# Designing an antibody Fv against an Actinomycetes DUF2218 protein

An isoleucine stands out on one helix of this target, a greasy side chain with an aspartate about a turn away on either side. The target is a DUF2218 domain-containing protein from Actinomycetes, and the site also includes basic helical residues, a pair of strands and an acidic loop. All structures and outcomes here come from computation, not from experiment.

Target sequence: MSDERSSTASVSTTSPERYAKQLAAHLGRRAQVRQIDGDTEITFDEGACLLQPGDNVLHLRASSRDEDGLAIVKDVVGRHLERFGQRHELRVDWHDE

Starting antibody Fv: VH: DVQLQESGPSLVKPSQTLSLTCSVTGDTVAVRAWSWIRKFPGNRLEYMGYVSKFGKTDYNPSLKSRISITRDTSKNQYYLDLNSVTTEDTATYYCANHLLRYWGQGTLVTVSA VL: DIVLTQSPATLSVTPGNSVSLSCRASQSVGKLLHWYQQKSHESPRLLIKFISQLMSGIPSRFSGSGSGTDFTLSINSVETEDFGMYFCQQPLDYPTTFGGGTKLEIK

Structure prediction before any mutation:
Amino acid sequence: MSDERSSTASVSTTSPERYAKQLAAHLGRRAQVRQIDGDTEITFDEGACLLQPGDNVLHLRASSRDEDGLAIVKDVVGRHLERFGQRHELRVDWHDE
Amino acid sequence: DVQLQESGPSLVKPSQTLSLTCSVTGDTVAVRAWSWIRKFPGNRLEYMGYVSKFGKTDYNPSLKSRISITRDTSKNQYYLDLNSVTTEDTATYYCANHLLRYWGQGTLVTVSA
Amino acid sequence: DIVLTQSPATLSVTPGNSVSLSCRASQSVGKLLHWYQQKSHESPRLLIKFISQLMSGIPSRFSGSGSGTDFTLSINSVETEDFGMYFCQQPLDYPTTFGGGTKLEIK
């Protein structure tokens, strides 16, 4: 019985695995990182984000038990990804569910 | 209601280790992340580091060889150790939750011969 | 490190007048910019989270605005209890950093 809130983003990139690895390495200093069948789960105190590489896309699913935690997870993951992909103008557009 | 309380010595000699305790009530240390922050004379705040709910630590690089943050979940406490202190470590030390929403009252630690 | 530069360092104001405090980040922090107040002999208190969201119990004369790298804390009609230090803080990137602070004092 969970009161989870979630948001998703799909980021077009030819390097989804590289960005997932880069996010995991950078954020894993602060968060717990688990590998799940090619996907990466990053768990923060505030919530979690699942990174799922696909064909020329990186799928992101952020979740948290409260609105503030969800906002933090979205921005921490999204802004770091945009910074890593700045040269390729990566954009992370979240869609709350 | 979450409350944090710092405790430890108010005076430490140079080259010694500064050791502080944060006692937490109203929440459980084992399931949250917890931080240490200090304020220098002149009102500059410095984030020192934290320990996550997974037991991982993340330290300010300016302190990384000197700082240790640990916890004792059975006592609901977490700790700061700062090695090899100098007079430049004189500051008010605060414990706080990771989101910096709840702060202790602060404890002034003076480093003086 | 993301450097947060606050200006002015000191702001003298007569109660009843309005002020704006500036915080500039060395790189974009998105929406992860918070404002703290610290009065003499007190711990810092979170006033505003996520640029513009007032914490519960904070008077509506406080407001925050900005985006990206440029942020403003505004106090409309300053009251005597508002004097003290104000800090911005970014939790986006390691290490978490604070601005150097603005001291709000009575003119």

Binder residues are marked HC (heavy chain) or LC (light chain), and unmarked residues belong to the target. Numbering runs sequentially along each chain. Every step modifies the running best, initially the starting design, and is judged against it.

## The CDR2 and CDR3 loops

Step 1. What happens when HC F54L and LC F50Y, in the CDR2 loops, accompany LC L92V in CDR3?

Result: Predicted affinity decreases sharply, and the starting design stays. HC Phe54 rests against Gln32 and Thr43, whereas leucine only grazes Gln32. LC Phe50 covers Asp68, Ala71 and Ile72; tyrosine hydrogen-bonds to Asp68 but leaves Ile72. LC Val92 makes a backbone hydrogen bond to Arg30 but gives up leucine's contact with Arg79 and His80. The binder shifts, and HC Tyr50 releases Arg30. Lost nonpolar contact plausibly outweighs the new bonds.

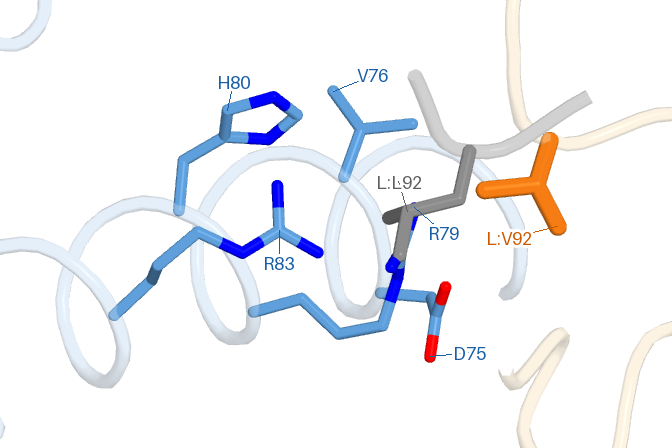
LC L92V near Asp75, Val76, Arg79, His80 and Arg83, with the old side chain gray, the new one orange and target residues blue. Each close-up shows one of several predicted models, with close polar atoms joined by dashes; some don't hold up in repeat predictions, and the text doesn't count them.

Step 2. How does the design fare with HC D58Y in CDR2 plus HC H98L and HC R101Y in CDR3?

Result: It outperforms the start in silico and becomes the running best. HC Leu98 trades histidine's hydrogen bond to Glu46 for packing against Asp45 and Glu46. HC Tyr101 touches and hydrogen-bonds to Asp68, where arginine had no steady partner, and HC Leu99 now reaches Ile72. HC Tyr58 merely brushes Arg29, replacing aspartate's contact with Arg30. A snugger CDR3 may explain the gain, but no single swap can claim it.

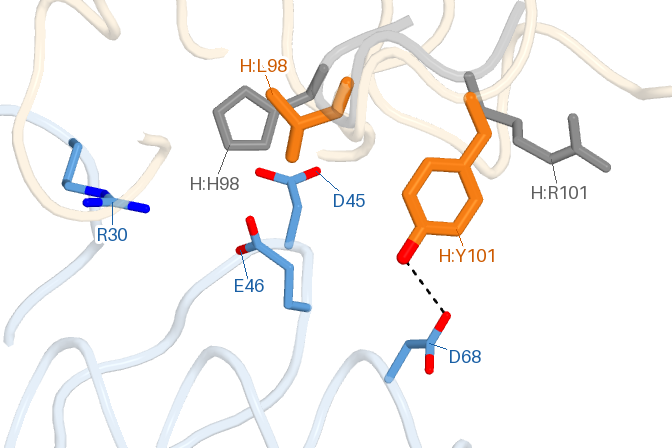
HC H98L and HC R101Y with Arg30, Asp45, Glu46 and Asp68.

Step 3. What does LC Y94Q, in CDR3, do alone?

Result: This swap is predicted to boost binding and is carried forward. Tyrosine and glutamine both lie against Arg30, so the contacts do not explain the improvement. A slimmer, flexible polar side chain may simply fit better beside the arginine.

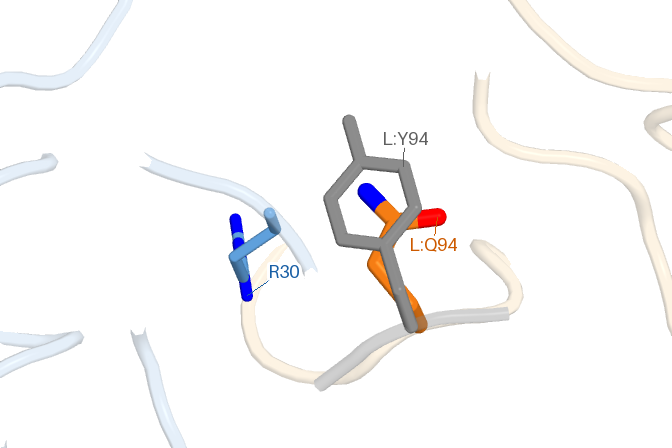
LC Y94Q beside Arg30.

Step 4. What follows from pairing HC L99F in CDR3 with LC F50M in CDR2?

Result: The pair underperforms badly in silico, yielding no reliable model of the complex, and is dropped. Both original side chains touch Ile72. Enlarging one while replacing the other's ring with a flexible chain may spoil their shared fit.

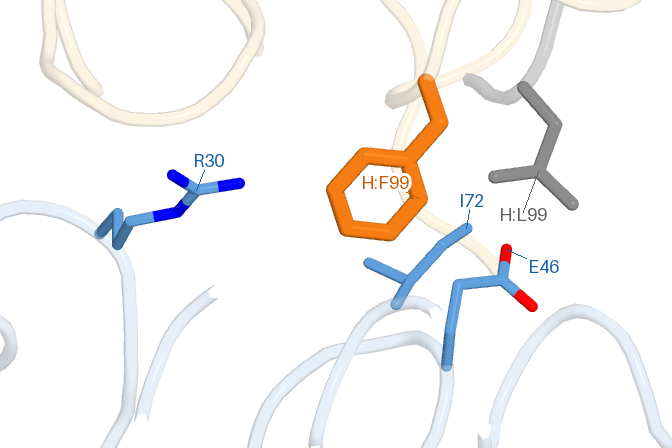
HC L99F with Arg30, Glu46 and Ile72.

Step 5. What is the effect of HC T57A in CDR2 together with LC P91G in CDR3?

Result: Predicted affinity increases, making this the running best. HC position 57 has no steady target contact before or after. LC Pro91 skims Arg30, and glycine skims Arg30 and Val76. The larger changes occur elsewhere: HC Ser52 gains a hydrogen bond to Asp45, and HC Tyr58 settles against Arg29 and Arg30. Meanwhile, HC Lys56 loses its bonds to the Gly28 and Ala31 backbone, and HC Tyr101 keeps only its hydrogen bond to Asp68. The smaller residues perhaps let the loops resettle.

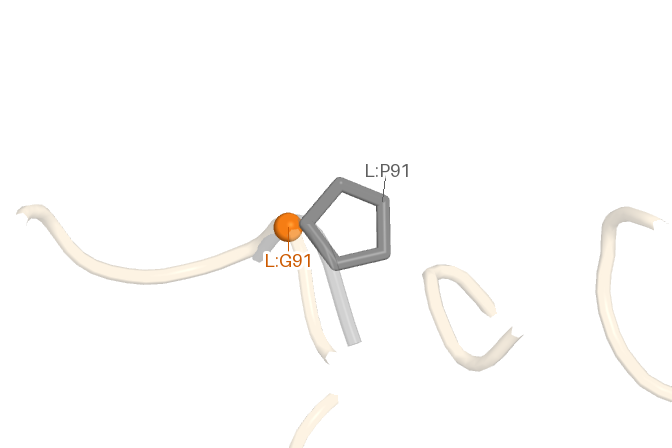
LC P91G, with no target residue close enough to be drawn.

## Around Asp68 and the acidic loop

Step 6. How do HC K53M in CDR2, HC Y101P in CDR3 and LC F50Y act together?

Result: They are predicted to diminish binding severely, with no dependable placement of the binder, and are discarded. In the running best, HC Lys53 lies against Asp45 and forms hydrogen bonds involving the backbone. Methionine removes its positive charge, proline cannot reproduce the HC Tyr101 bond to Asp68, and LC position 50 gains a hydroxyl. Any of these could contribute.

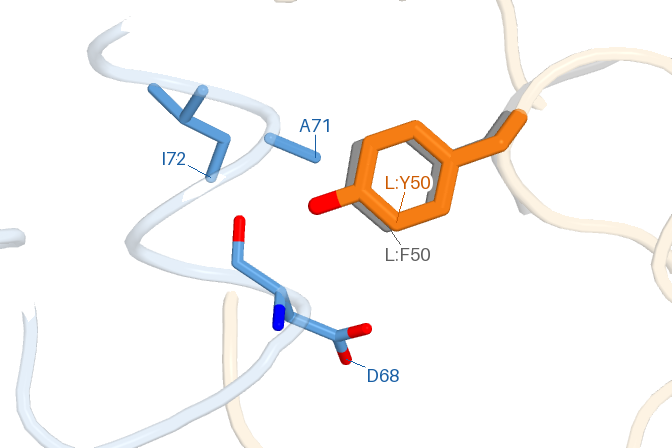
LC F50Y with Asp68, Ala71 and Ile72, the variant overlaid on the earlier pose.

Step 7. What about HC Y101F with LC G30P in CDR1?

Result: Predicted affinity falls steeply and no trustworthy pose emerges, so neither swap is kept. Phenylalanine lacks the hydroxyl that bonds to Asp68. Proline constrains the backbone where LC Gly30 passes lightly by Asp75 and Arg79. The two effects cannot be separated.

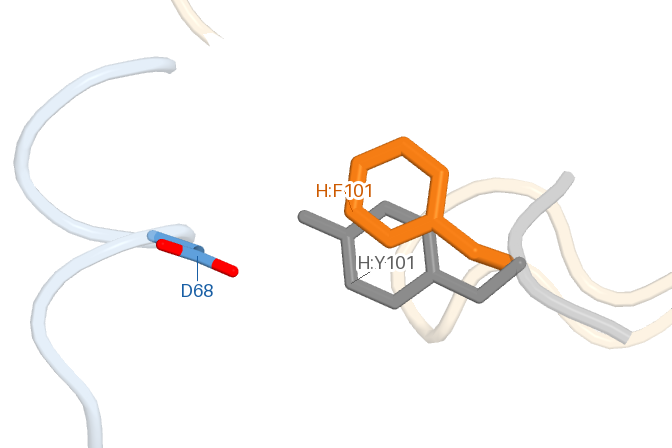
HC Y101F near Asp68, the variant overlaid on the earlier pose.

Step 8. What happens when HC Y101R restores the original residue?

Result: Predicted affinity is essentially unchanged, and the running best keeps tyrosine. Arginine now forms a salt bridge with Asp68 in place of the hydrogen bond. Either partner seems to satisfy the carboxylate, which cautions against crediting tyrosine alone for step 2.

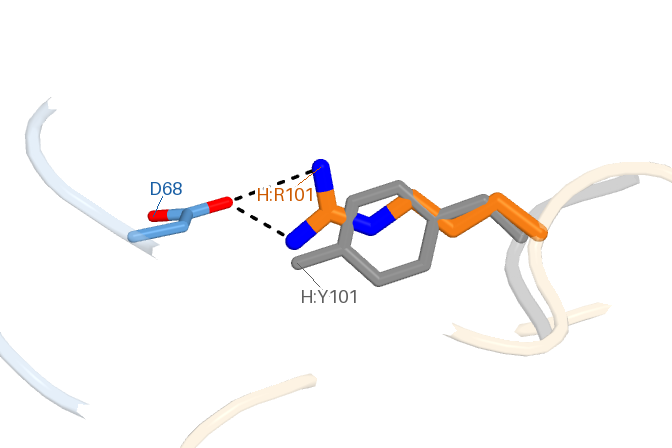
HC Y101R beside Asp68.

Step 9. How does LC F50E behave by itself?

Result: It underperforms by a wide margin in silico and is rejected. The ring's coverage of Asp68, Ala71 and Ile72 dwindles to a faint touch on Ile72. HC Tyr101 loses its bond to Asp68, LC Lys49 its packing there, and HC Leu98 its contact with Glu46. A carboxylate is probably ill suited to a nonpolar patch bordered by an aspartate.

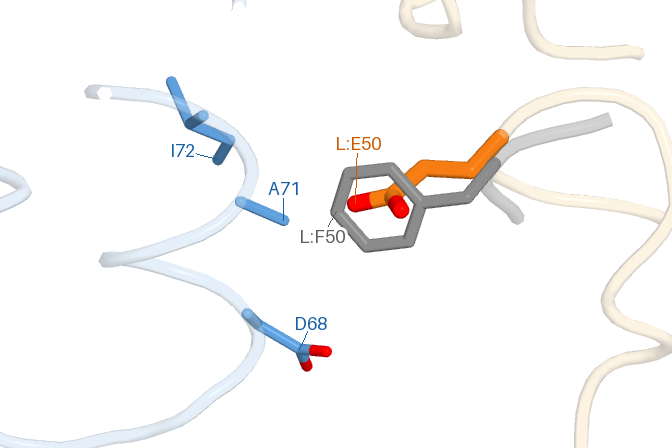
LC F50E with Asp68, Ala71 and Ile72.

Step 10. What comes of combining HC Y50M in CDR2 with HC L98N and LC G91I in the CDR3 loops?

Result: The combination is predicted to diminish binding and is set aside. HC Met50 cannot make tyrosine's hydrogen bond to the Arg30 backbone. HC Asn98 adds hydrogen bonds to Asp45 and Glu46, while LC Ile91 meets Ile72 and bonds through its backbone to Arg30. HC Ala33 also gains a backbone bond to Asp45, but HC Ser52 and HC Lys53 lose their bonds to that residue. The new contacts apparently fail to repay those they displace.

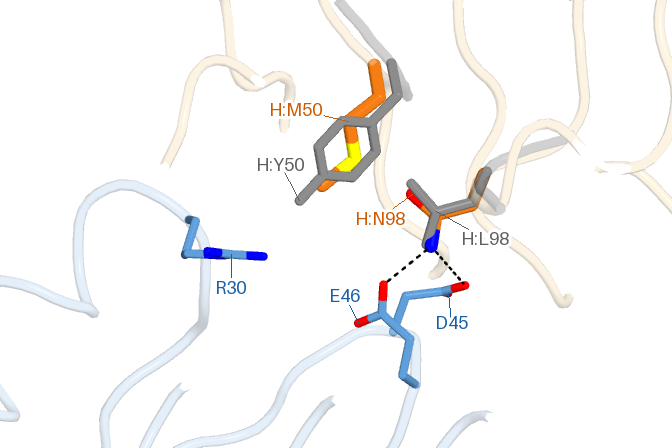
HC L98N and HC Y50M with Arg30, Asp45 and Glu46.

Step 11. What does LC F50Y do without accompanying swaps?

Result: Predicted affinity decreases greatly, so phenylalanine stays. Tyrosine hydrogen-bonds to both the side chain and backbone of Asp68, yet loses Ala71 and Ile72, and LC Lys49 no longer nestles against Asp68. The hydroxyl seems to draw the ring off its nonpolar seat. This swap may therefore account for some of the losses in steps 1 and 6.

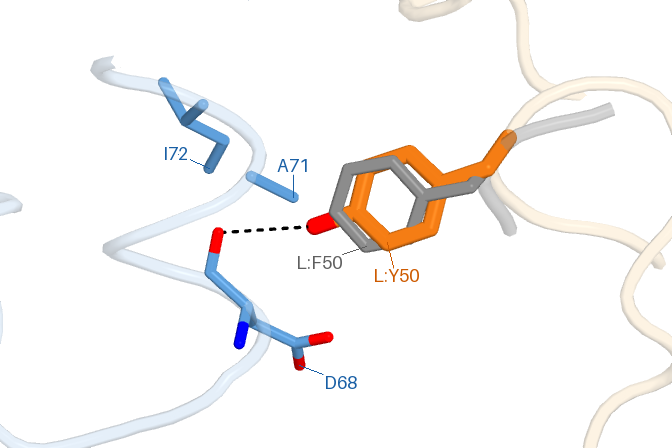
LC F50Y with Asp68, Ala71 and Ile72.

Step 12. And LC F50I, at the same position?

Result: Isoleucine underperforms in silico, though less severely than tyrosine or glutamate, and is not retained. It only brushes Asp68 and Ala71 and misses Ile72. Being nonpolar likely helps, but a short branched chain appears unable to span the patch as the ring does.

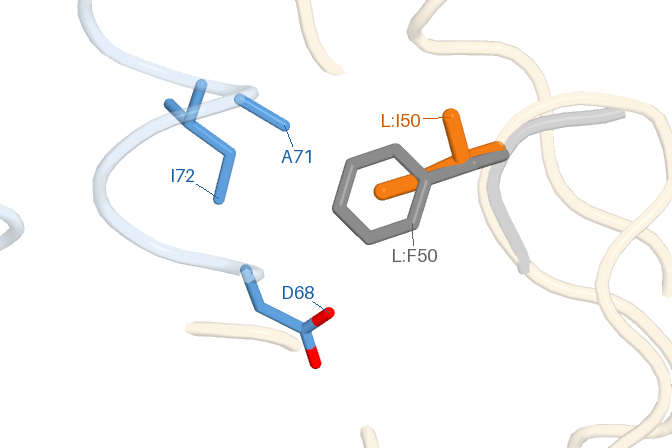
LC F50I with Asp68, Ala71 and Ile72.

## The rim of the site and LC CDR1

Step 13. How do HC F54Q and HC Y58T in CDR2 fare alongside LC D93G in CDR3?

Result: A large decrease in predicted affinity rules the set out. HC Gln54 makes only glancing contact with Gln32 and Asp45, abandoning Thr43. HC Thr58 lets go of Arg29 and Arg30. LC Gly93 forfeits aspartate's hydrogen bond to His80 and salt bridge with Arg83, and the HC Ser52 bond to Asp45 disappears too. Both ends of the interface lose contacts, so the blame may be shared.

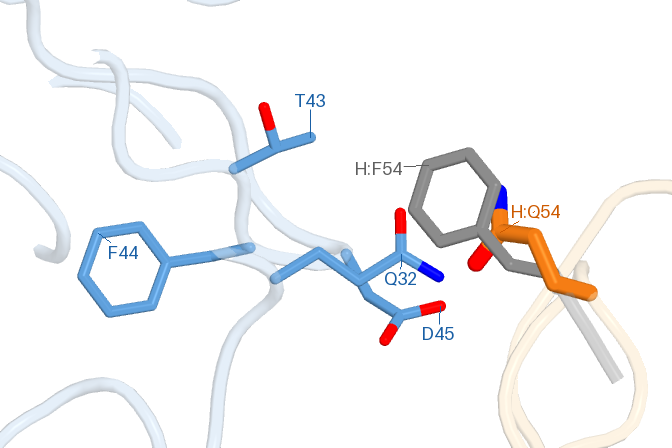
HC F54Q with Gln32, Thr43, Phe44 and Asp45.

Step 14. What changes with LC S28Q in CDR1, LC F50W and LC D93T?

Result: These swaps are predicted to diminish binding heavily and are not adopted. LC Trp50 keeps Ala71 and Ile72 but loses Asp68, and the binder moves, possibly to accommodate the larger ring. Neutral LC Thr93 just grazes His80 and cannot form the Arg83 salt bridge. LC Gln28 loses serine's slight contact with Arg83.

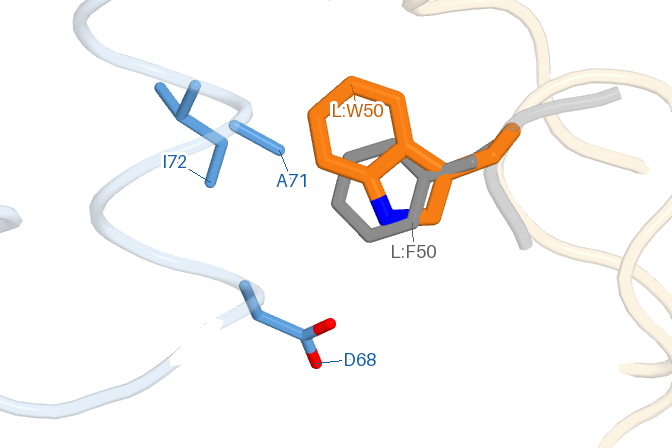
LC F50W with Asp68, Ala71 and Ile72.

Step 15. What is the outcome of HC L99I with LC G30R?

Result: The variant drastically underperforms in silico, cannot be placed with confidence, and is abandoned. Isoleucine moves the branch point of a side chain that meets Ile72. Arginine puts bulk and positive charge where glycine lies near Asp75 but also Arg79. Either change could disturb the fit.

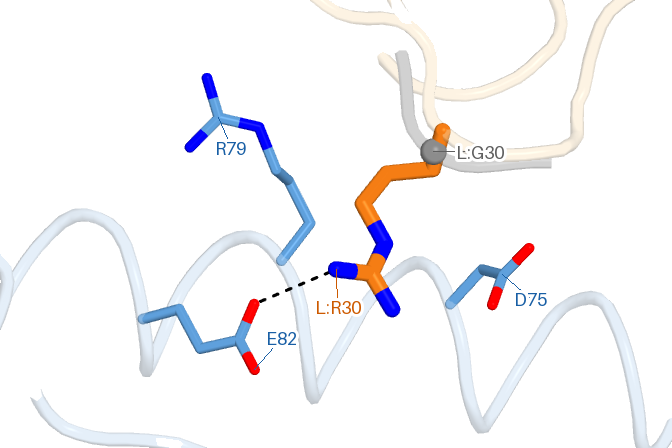
LC G30R with Asp75, Arg79 and Glu82.

Step 16. How does the design respond to LC G30F, LC F50L and LC G91R?

Result: Predicted affinity drops markedly, without a credible complex, and the running best stands. Large side chains replace glycines lying close to the target, while leucine removes the ring over Ala71 and Ile72. Crowding and lost packing are both plausible causes.

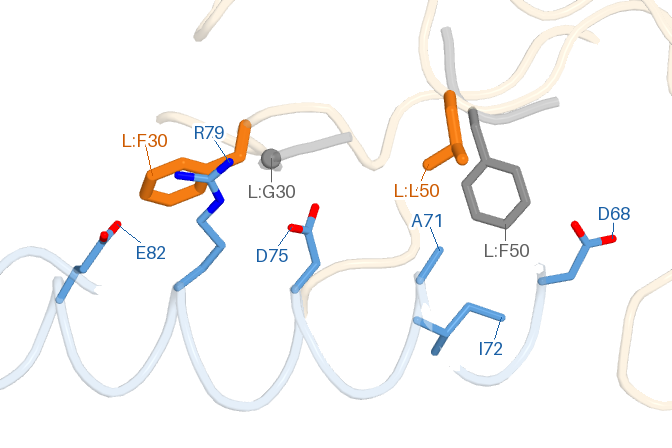
LC F50L and LC G30F with Asp68, Ala71, Ile72, Asp75, Arg79 and Glu82, the variant overlaid on the earlier pose.

Step 17. What do LC S28N and LC L32K, both in CDR1, do together with LC F50E?

Result: The trio is predicted to diminish binding strongly and is discarded. The binder adopts another pose altogether. LC Leu32 had rested on Ile72 and Asp75; lysine instead pairs with Asp96 while sitting near the like-charged Lys74. LC Glu50 also approaches Asp96, another repulsive pairing, and LC Asn28 brushes the target's Asp93. Charging the residues around Ile72 probably makes the original site unattractive.

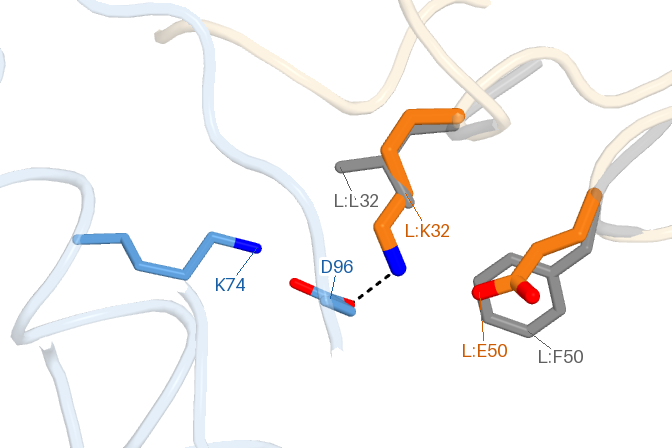
LC L32K and LC F50E with Lys74 and Asp96, the old binder overlaid on the new pose.

Step 18. What happens with HC K53Y, LC L32R and LC G91R?

Result: The variant underperforms severely in silico, with no convincing pose, and is not kept. Tyrosine removes the lysine charge beside Asp45. The arginines replace a leucine against Ile72 and a glycine near Arg30 and Val76, where bulky cations may be hard to house. Their individual effects remain unknown.

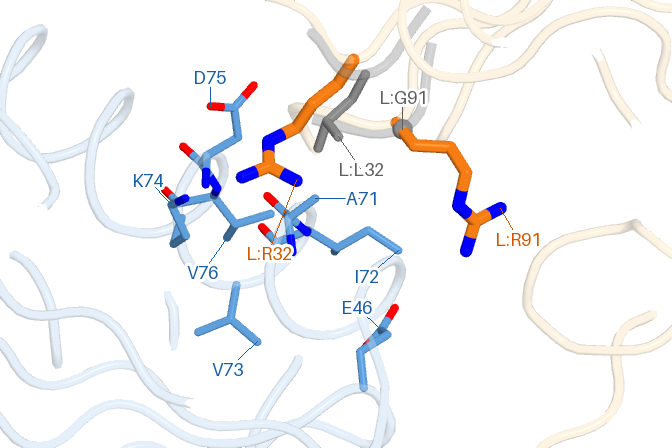
LC L32R and LC G91R with Glu46 and Ala71 through Val76, the variant overlaid on the earlier pose.

## The whole interface

The overall best is the design from step 5, carrying HC T57A, D58Y, H98L and R101Y with LC P91G and Y94Q. It far outperforms the start in silico, and its interface is modelled with confidence, although HC Arg32 sits near the like-charged Arg65.

Final design: VH: DVQLQESGPSLVKPSQTLSLTCSVTGDTVAVRAWSWIRKFPGNRLEYMGYVSKFGKAYYNPSLKSRISITRDTSKNQYYLDLNSVTTEDTATYYCANLLLYYWGQGTLVTVSA VL: DIVLTQSPATLSVTPGNSVSLSCRASQSVGKLLHWYQQKSHESPRLLIKFISQLMSGIPSRFSGSGSGTDFTLSINSVETEDFGMYFCQQGLDQPTTFGGGTKLEIK

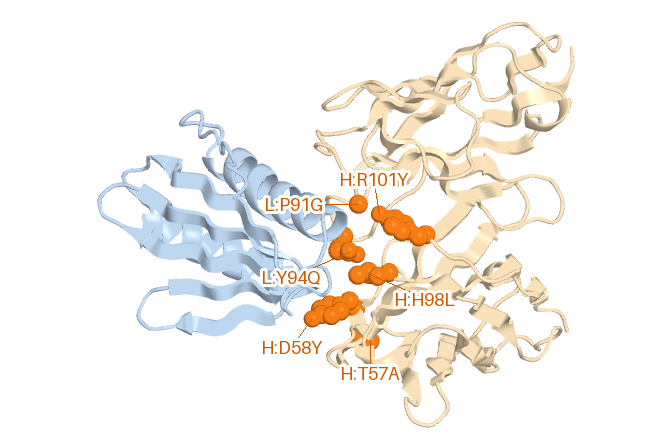
The whole final complex, with the target pale blue, the binder pale orange and side chains that differ from the start as orange spheres.

The predictions favor nonpolar cover for Ala71 and Ile72. The clearest preference is phenylalanine at LC position 50, supported around Ile72 by LC Leu32 and HC Leu99. Neighbouring Asp68 pairs with LC Lys49 and accepts either tyrosine or arginine at HC position 101.

At the acidic loop, the favored design offers hydrogen bonds from HC Ser52 and HC Lys53 and packing from HC Leu98, with HC Phe54 over the adjacent strands. Arg30 is met by HC Tyr50, HC Tyr58 and LC Gln94, the last preferred over tyrosine. LC Leu92 lies along Val76, Arg79 and His80, while acidic LC Asp93 complements His80 and Arg83. Most of these preferences rest on modelled contacts and combined swaps, so they are less certain.

The predictions argue against charge around Ile72, against trading nonpolar cover there for extra hydrogen bonds and, more tentatively, against replacing the glycines at LC positions 30 and 91 with bulky side chains.